Q: Which surface of the target does the nanobody cover? The target is the bacterial UPF0235 protein MAA8898_03561: MTLPDLSDLATPGTTFDVRVTPKAARNEIRRDATGLRVSVTTVPEGGKATAAVIKLLAKAIGVPKSRIDLVRGETSRDKVFRITD

The starting nanobody is: QVQLVESGGGLVQAGGSLRLSCAVSGRTSRVGMVGWFRQAPGKEREFVAGISWRGGWSYVADSAKGRFTISRDNAKNSVYLQMDSLKPEDTALYYCAASRTILLFNPTEPEAYDYWGQGTQVTVSS

Backbone model:
């Protein structure tokens, strides 16, 4: 699995949006003509998909999972995350 | 508070070029994304191009690809839209807008932008 380099998002206080696809065939992060998309194999229920997304973003950004907060979109495919101190 | 001031609009013949500038002031540390939108009479605002305030994220609408280039100069707190090969259908009021969020997925929606400039008119004659 090769993740894109998202390290330019690592600055504390940065917020950014992504589109999430749960129950996907594989875990991946893709850039396409419509933006940044995150696919996870995890089901959406119980916050499981969000946790899987944070794991992927942490690897791609190069920060610990504990520094990534969900700010908006708890029940939506369109999520906004923030990088903390 | 973030303020945006556009400049560089004007009248140009088809095939010509213009460079629009957006000066960003105020709490610029809160800016994540700057975008250009345009609105022709009787039409809704249309996304043209956007660029993140940090990093290398930029987007250009299909109607402008190959003709328009967005760039930024953070030392001058400015974002530029270079418009080449202009067509009469590019005639519009061009707005600069800023979002507090880096819009990696949804840069084209005006509702995602928190601050707006007054606009600068671009008129392309045939």
């Amino acid at each position: 699995m090769t993740l894109p380099d998202l390290s330019d998002l690592a600055t504390p206080g940065t917020t950014f949006d992504v589109r999430v696809t749960p129950k996907a065939a594989r875990n991946e992060i893709r850039r396409d003509a419509t933006g940044l998309r995150v696919s996870v194999t995890t089901v959406p229920e119980g916050g499981k998909a969000t946790a899987a997304v944070i794991k992927l973003l942490a690897k791609a950004i190069g920060v610990p999972k504990s520094r990534i907060d969900l700010v908006r979109g708890e029940t939506s495919r369109d999520k906004v995350f923030r990088i903390t101190d | 508070q973030v303020q945006l001031v556009e400049s560089g609009g004007g009248l140009v013949q088809a095939g010509g070029s213009l460079r629009l500038s957006c000066a960003v002031s105020g709490r610029t540390s809160r800016v994540g994304m700057v975008g250009w939108f345009r609105q022709a009479p009787g039409k809704e605002r249309e996304f043209v191009a956007g660029i993140s305030w940090r990093g290398g994220w930029s987007y250009v609408a299909d109607s402008a690809k190959g003709r328009f280039t967005i760039s930024r100069d953070n030392a001058k707190n400015s974002v530029y839209l270079q418009m080449d090969s202009l067509k009469p259908e590019d005639t519009a009021l061009y707005y600069c807008a800023a979002s507090r969020t880096i819009l990696l997925f949804n840069p084209t929606e005006p509702e995602a932008y928190d601050y707006w400039g007054q606009g600068t008119q671009v008129t392309v004659s045939s």

A: It covers the target's strand residues Thr15 to Arg19, Arg31, Leu36 and Arg37, plus a nearby patch around Leu6, Asp8 and Leu9. The nanobody reaches them through CDR2 and CDR3, and its numbering is sequential along the chain. All structures and outcomes here come from computation, not experiment.

Q: What does mutating the nanobody's leucine 104 to valine, in CDR3, do?

A: The modelled interface deteriorates sharply. Leu104 packs against the target's Leu9, Phe16 and Leu36, while its backbone hydrogen-bonds to Asp17 and Leu36. The valine design cannot be placed reliably, perhaps because a shorter side chain leaves that hydrophobic patch unfilled.

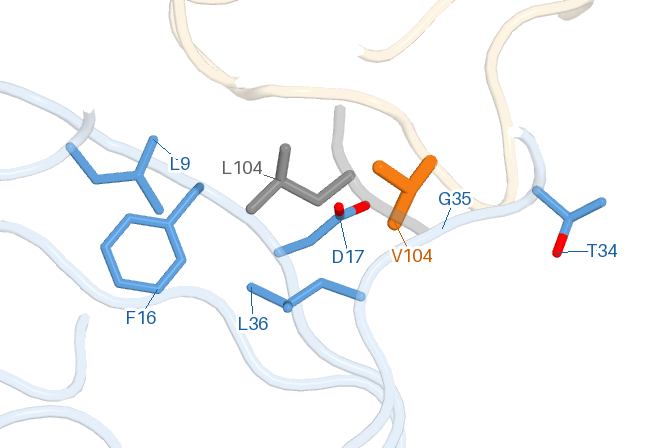
Leucine 104 to valine near Leu9, Phe16 and Leu36, with the old side chain gray, the new one orange and target residues blue. Dashes in these pictures mark polar contacts in a single prediction; the text counts only contacts that most of the models share.

Q: And tryptophan 57 to phenylalanine, in CDR2?

A: It underperforms in silico. Trp57 lies against the target's Leu6, Arg31 and Leu36 and hydrogen-bonds to Asp8. Phenylalanine is smaller and lacks the ring NH, which may matter here, but its placement is too uncertain to tell.

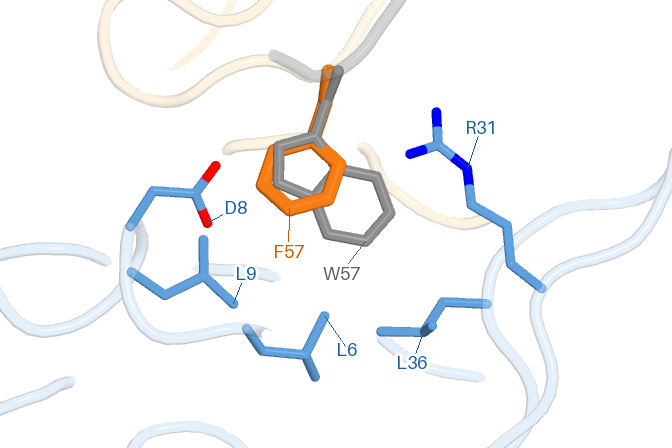
Tryptophan 57 to phenylalanine, with Leu6, Asp8 and Arg31.

Q: How does isoleucine 102 to threonine, in CDR3, fare?

A: It is expected to be a much weaker binder. Ile102 pairs its backbone with the target's Thr15 and Asp17 and rests on Phe16. No dependable arrangement emerges for threonine, whose hydroxyl probably suits that aromatic neighbour poorly.

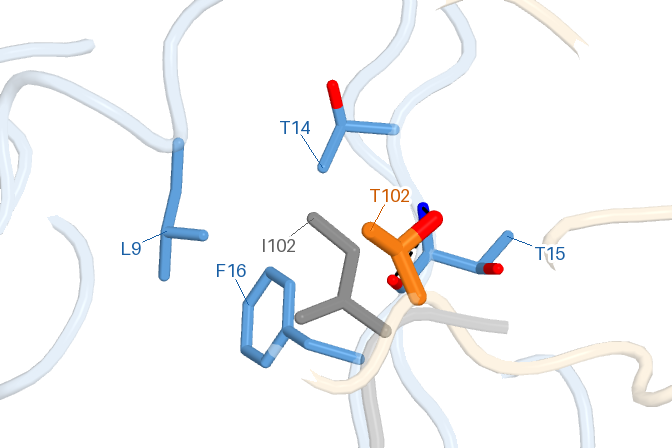
Isoleucine 102 to threonine, beside Thr15 and Phe16.

Q: What about tyrosine 59 to arginine, in CDR2?

A: This is predicted to be harmful. Tyr59 only grazes the target's Gly35, and the arginine design has no trustworthy placement, so the contacts leave the loss unexplained.

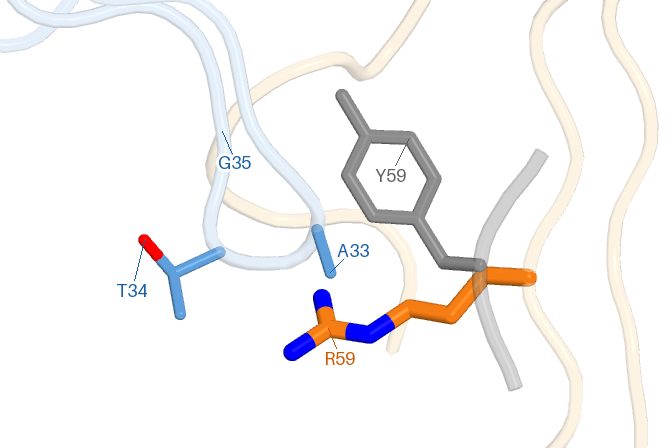
Tyrosine 59 to arginine, near Thr34 and Gly35.

Q: And leucine 103 to tyrosine, in CDR3?

A: The design underperforms badly in silico. Leu103 just brushes the target's Asp17, and with tyrosine the docking becomes uncertain. So slight a contact hardly accounts for the drop.

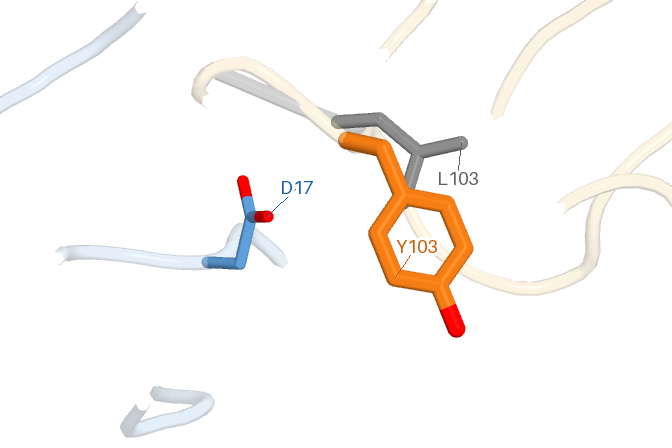
Leucine 103 to tyrosine, beside Asp17.

Q: What comes of glycine 56 to serine, in CDR2?

A: It is predicted to be harmless, with no real gain. Both residues hydrogen-bond to the target's Asp8 through the backbone, which a small side chain evidently permits. The starting design remains the running best.

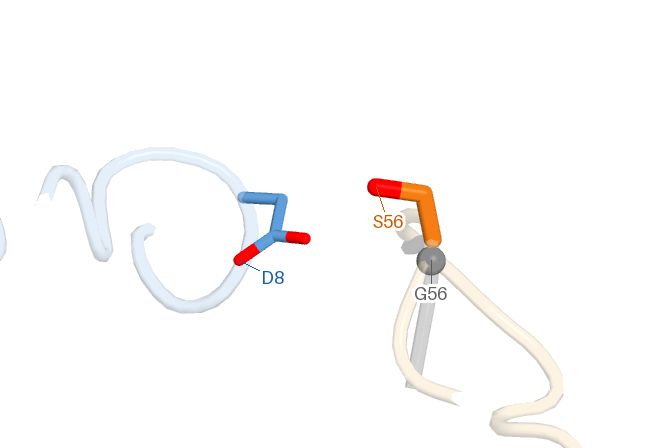
Glycine 56 to serine, next to Asp8.

Q: How about tryptophan 57 to arginine?

A: A weaker binder is expected. Arginine could in principle pair with the target's Asp8, but it replaces the broad ring covering Leu6, Arg31 and Leu36, and no convincing complex results.

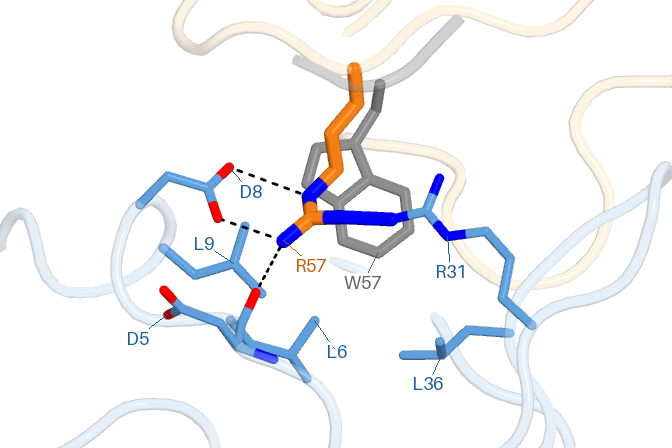
Tryptophan 57 to arginine, with Leu6, Asp8 and Arg31.

Q: What happens with leucine 104 to glycine?

A: It is predicted to be very harmful. Nothing remains to fill the space among the target's Leu9, Phe16 and Leu36, and the binding geometry is unresolved. Together with valine, this suggests that leucine's reach matters.

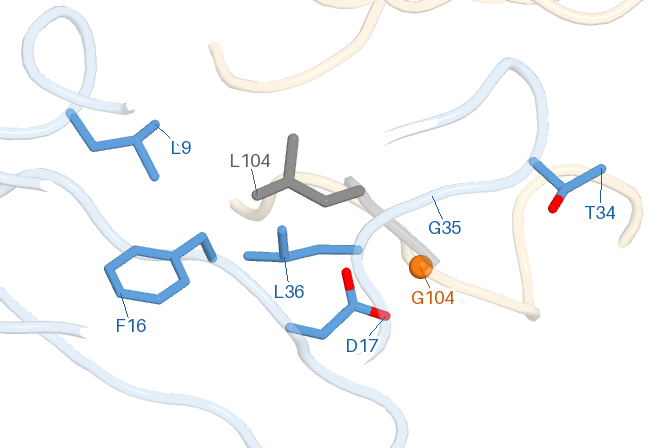
Leucine 104 to glycine, near Leu9, Phe16 and Leu36.

Q: And glutamate 109 to arginine, in CDR3?

A: This design outperforms the start in silico and becomes the running best. Neither residue touches the target consistently, so contacts do not explain the gain. Reversing the charge might act at a distance or alter the loop's shape.

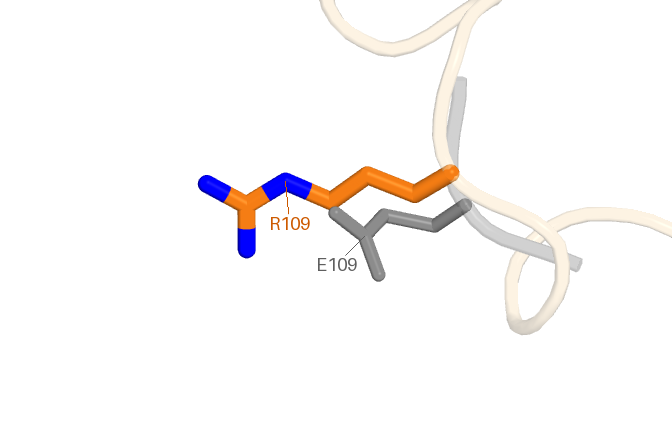
Glutamate 109 to arginine, with no target residue close enough to draw.

Q: With Arg109 carried forward, what does leucine 103 to arginine do?

A: The modelled interface deteriorates greatly. Leucine's glancing contact with the target's Asp17 becomes a salt bridge, yet that does not translate into a benefit. One possibility is that leucine helps shape CDR3.

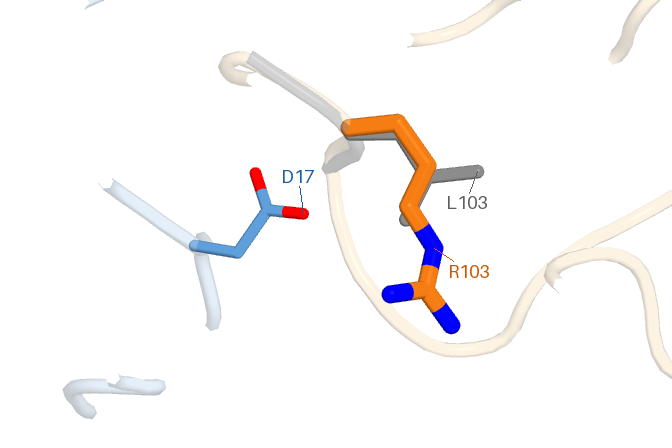
Leucine 103 to arginine, beside Asp17.

Q: How does isoleucine 102 to valine compare?

A: It performs about equally in silico and is not kept. Valine preserves the backbone pairing with the target's Thr15 and Asp17 and touches Leu9 as well as Phe16, while the nanobody's Thr101 gains a hydrogen bond to Thr15. Since valine and threonine are similar in shape, this position appears to need a nonpolar side chain.

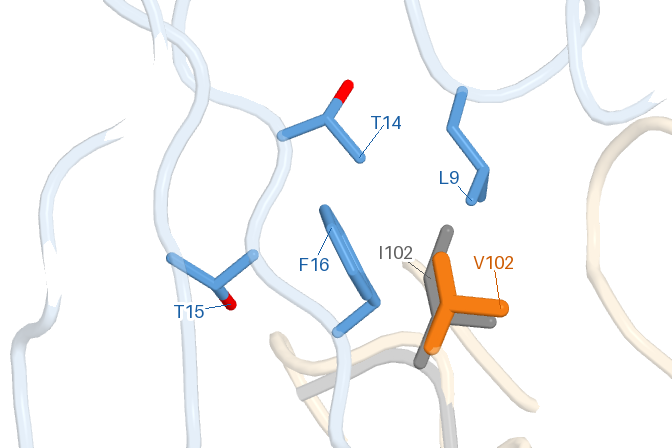
Isoleucine 102 to valine, with Leu9, Thr15 and Phe16.

Q: What of threonine 101 to tyrosine, in CDR3?

A: The mutation is predicted to be harmful. In the running best, Thr101 sits against the target's Thr15, Phe16 and Asp17. Tyrosine keeps Thr15 and reaches Val80 but loses the other two, suggesting that a compact residue follows the strand better.

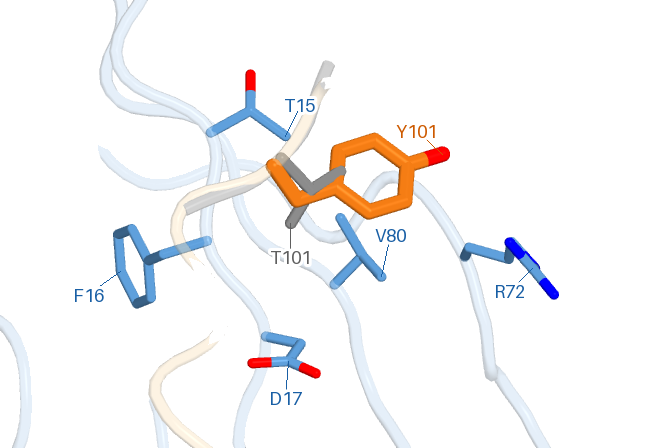
Threonine 101 to tyrosine, with Thr15, Phe16, Asp17 and Val80.

Q: And proline 107 to tyrosine, in CDR3?

A: A much stronger binder is expected, and it becomes the running best. Proline makes no lasting contact, whereas tyrosine hydrogen-bonds to the backbone of the target's Ala33. The nanobody's Phe105 also gains packing against Gly35, and Asn106 adds a hydrogen bond to Asp17. Tyrosine seems to anchor the target's loop, and removing proline may let neighbouring residues settle.

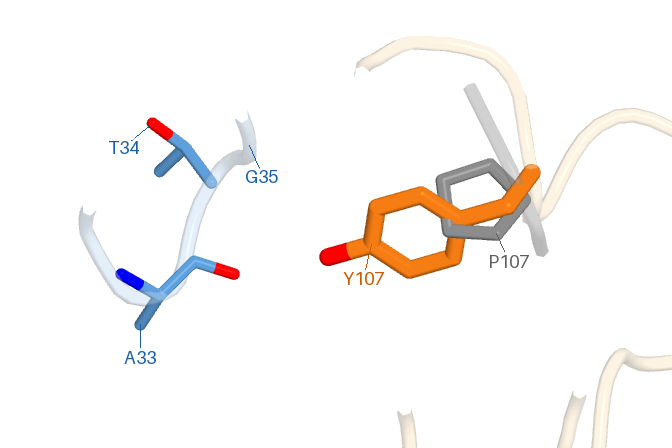
Proline 107 to tyrosine, beside Ala33, Thr34 and Gly35.

Q: With Tyr107 and Arg109 in place, what about tryptophan 57 to aspartate?

A: It underperforms heavily in silico. Trp57 now lies against the target's Leu6, Asp8 and Arg31, still hydrogen-bonding to Asp8. The aspartate design has no reliable placement, plausibly because it loses the ring and brings a negative charge near Asp8.

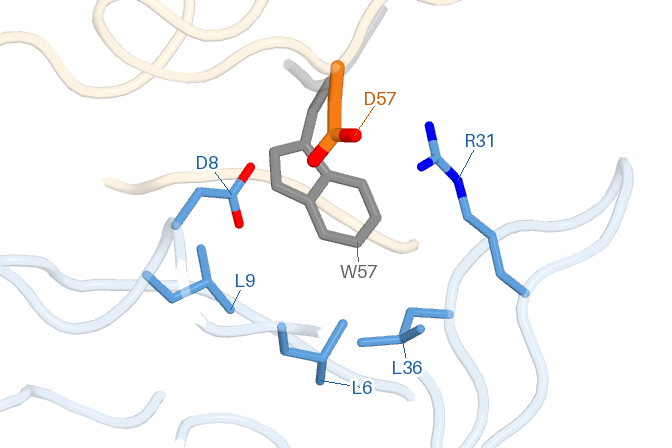
Tryptophan 57 to aspartate, laid onto the earlier design's pose, with Leu6, Asp8 and Arg31.

Q: How does leucine 103 to histidine turn out?

A: It is predicted to be strongly harmful. Histidine packs against the target's Asp17 and hydrogen-bonds to it, more than leucine does, but the nanobody's Leu104 loses contact with Leu9. Tyrosine, arginine and histidine all fare poorly here, perhaps because larger, more polar side chains disturb the loop.

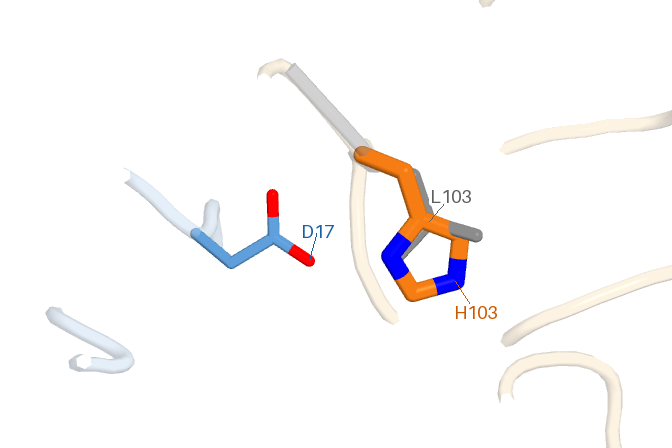
Leucine 103 to histidine, beside Asp17.

Q: And arginine 100 to lysine, in CDR3?

A: The modelled interface holds about steady. Arg100 only skims the target's Thr15, whereas the backbone of Lys100 hydrogen-bonds to it. The nanobody's Thr101 also bonds to Thr15, and Tyr107 meets Thr34. These additions bring no clear gain, so arginine stays.

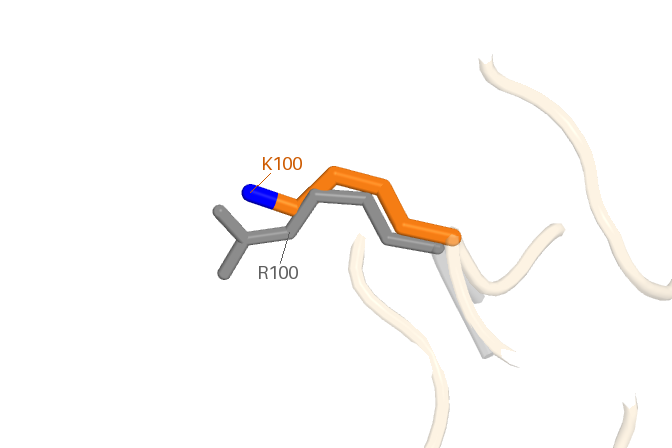
Arginine 100 to lysine, with no target residue close enough to draw.

Q: What does tryptophan 57 to phenylalanine do in this background?

A: Here it is predicted to be harmless, though it is not adopted. Phenylalanine loses the hydrogen bond to the target's Asp8 but keeps the packing against Leu6, Asp8 and Arg31 and adds Leu9. The same mutation is unfavourable in the starting design, so the altered CDR3 may make the complex more forgiving.

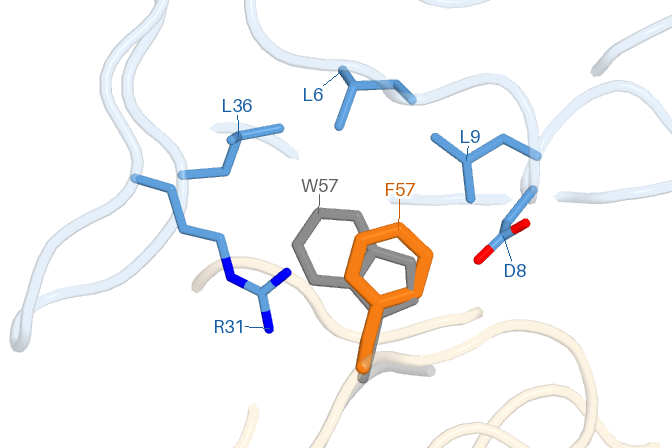
Tryptophan 57 to phenylalanine, with Leu6, Asp8, Leu9 and Arg31.

Q: Which design is best overall?

A: The one combining glutamate 109 to arginine with proline 107 to tyrosine. Its interface is modelled with confidence, and it is expected to bind much more strongly than the start. Its sequence is: QVQLVESGGGLVQAGGSLRLSCAVSGRTSRVGMVGWFRQAPGKEREFVAGISWRGGWSYVADSAKGRFTISRDNAKNSVYLQMDSLKPEDTALYYCAASRTILLFNYTRPEAYDYWGQGTQVTVSS

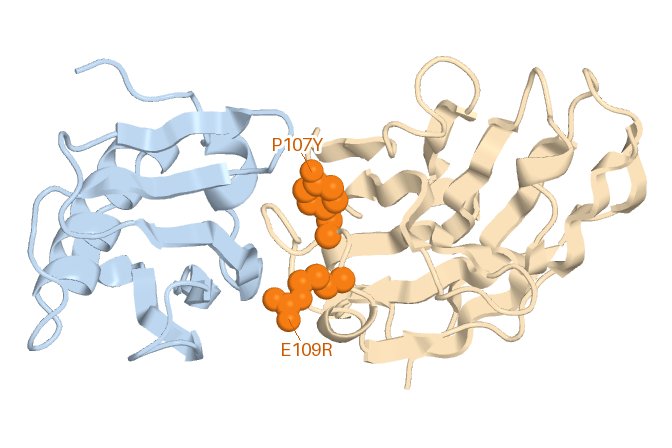
The final complex, with the target pale blue, the nanobody pale orange and the side chains that differ from the start as orange spheres.

Q: What does this target want from a binder?

A: The predictions favor a CDR3 that pairs its backbone with the target's strand at Thr15 and Asp17 and covers the hydrophobic patch of Leu9, Phe16 and Leu36. On the nanobody, that means compact threonine at 101, nonpolar isoleucine or valine at 102, and leucine at both 103 and 104. Phe105 and Asn106 add contacts around Asp17, though neither is varied. Tyrosine at 107 reaches the target's Ala33 backbone, and arginine is preferred to glutamate at 109 for unclear reasons.

In CDR2, they favor an aromatic ring at 57 against the target's Leu6 and Arg31, with tryptophan the safer choice, and glycine or serine at 56 beside Asp8. They argue against shortening Leu104, making 102 polar, putting tyrosine at 101, placing a charge at 57 or arginine at 59, and trading Leu103 for a polar contact with the target's Asp17.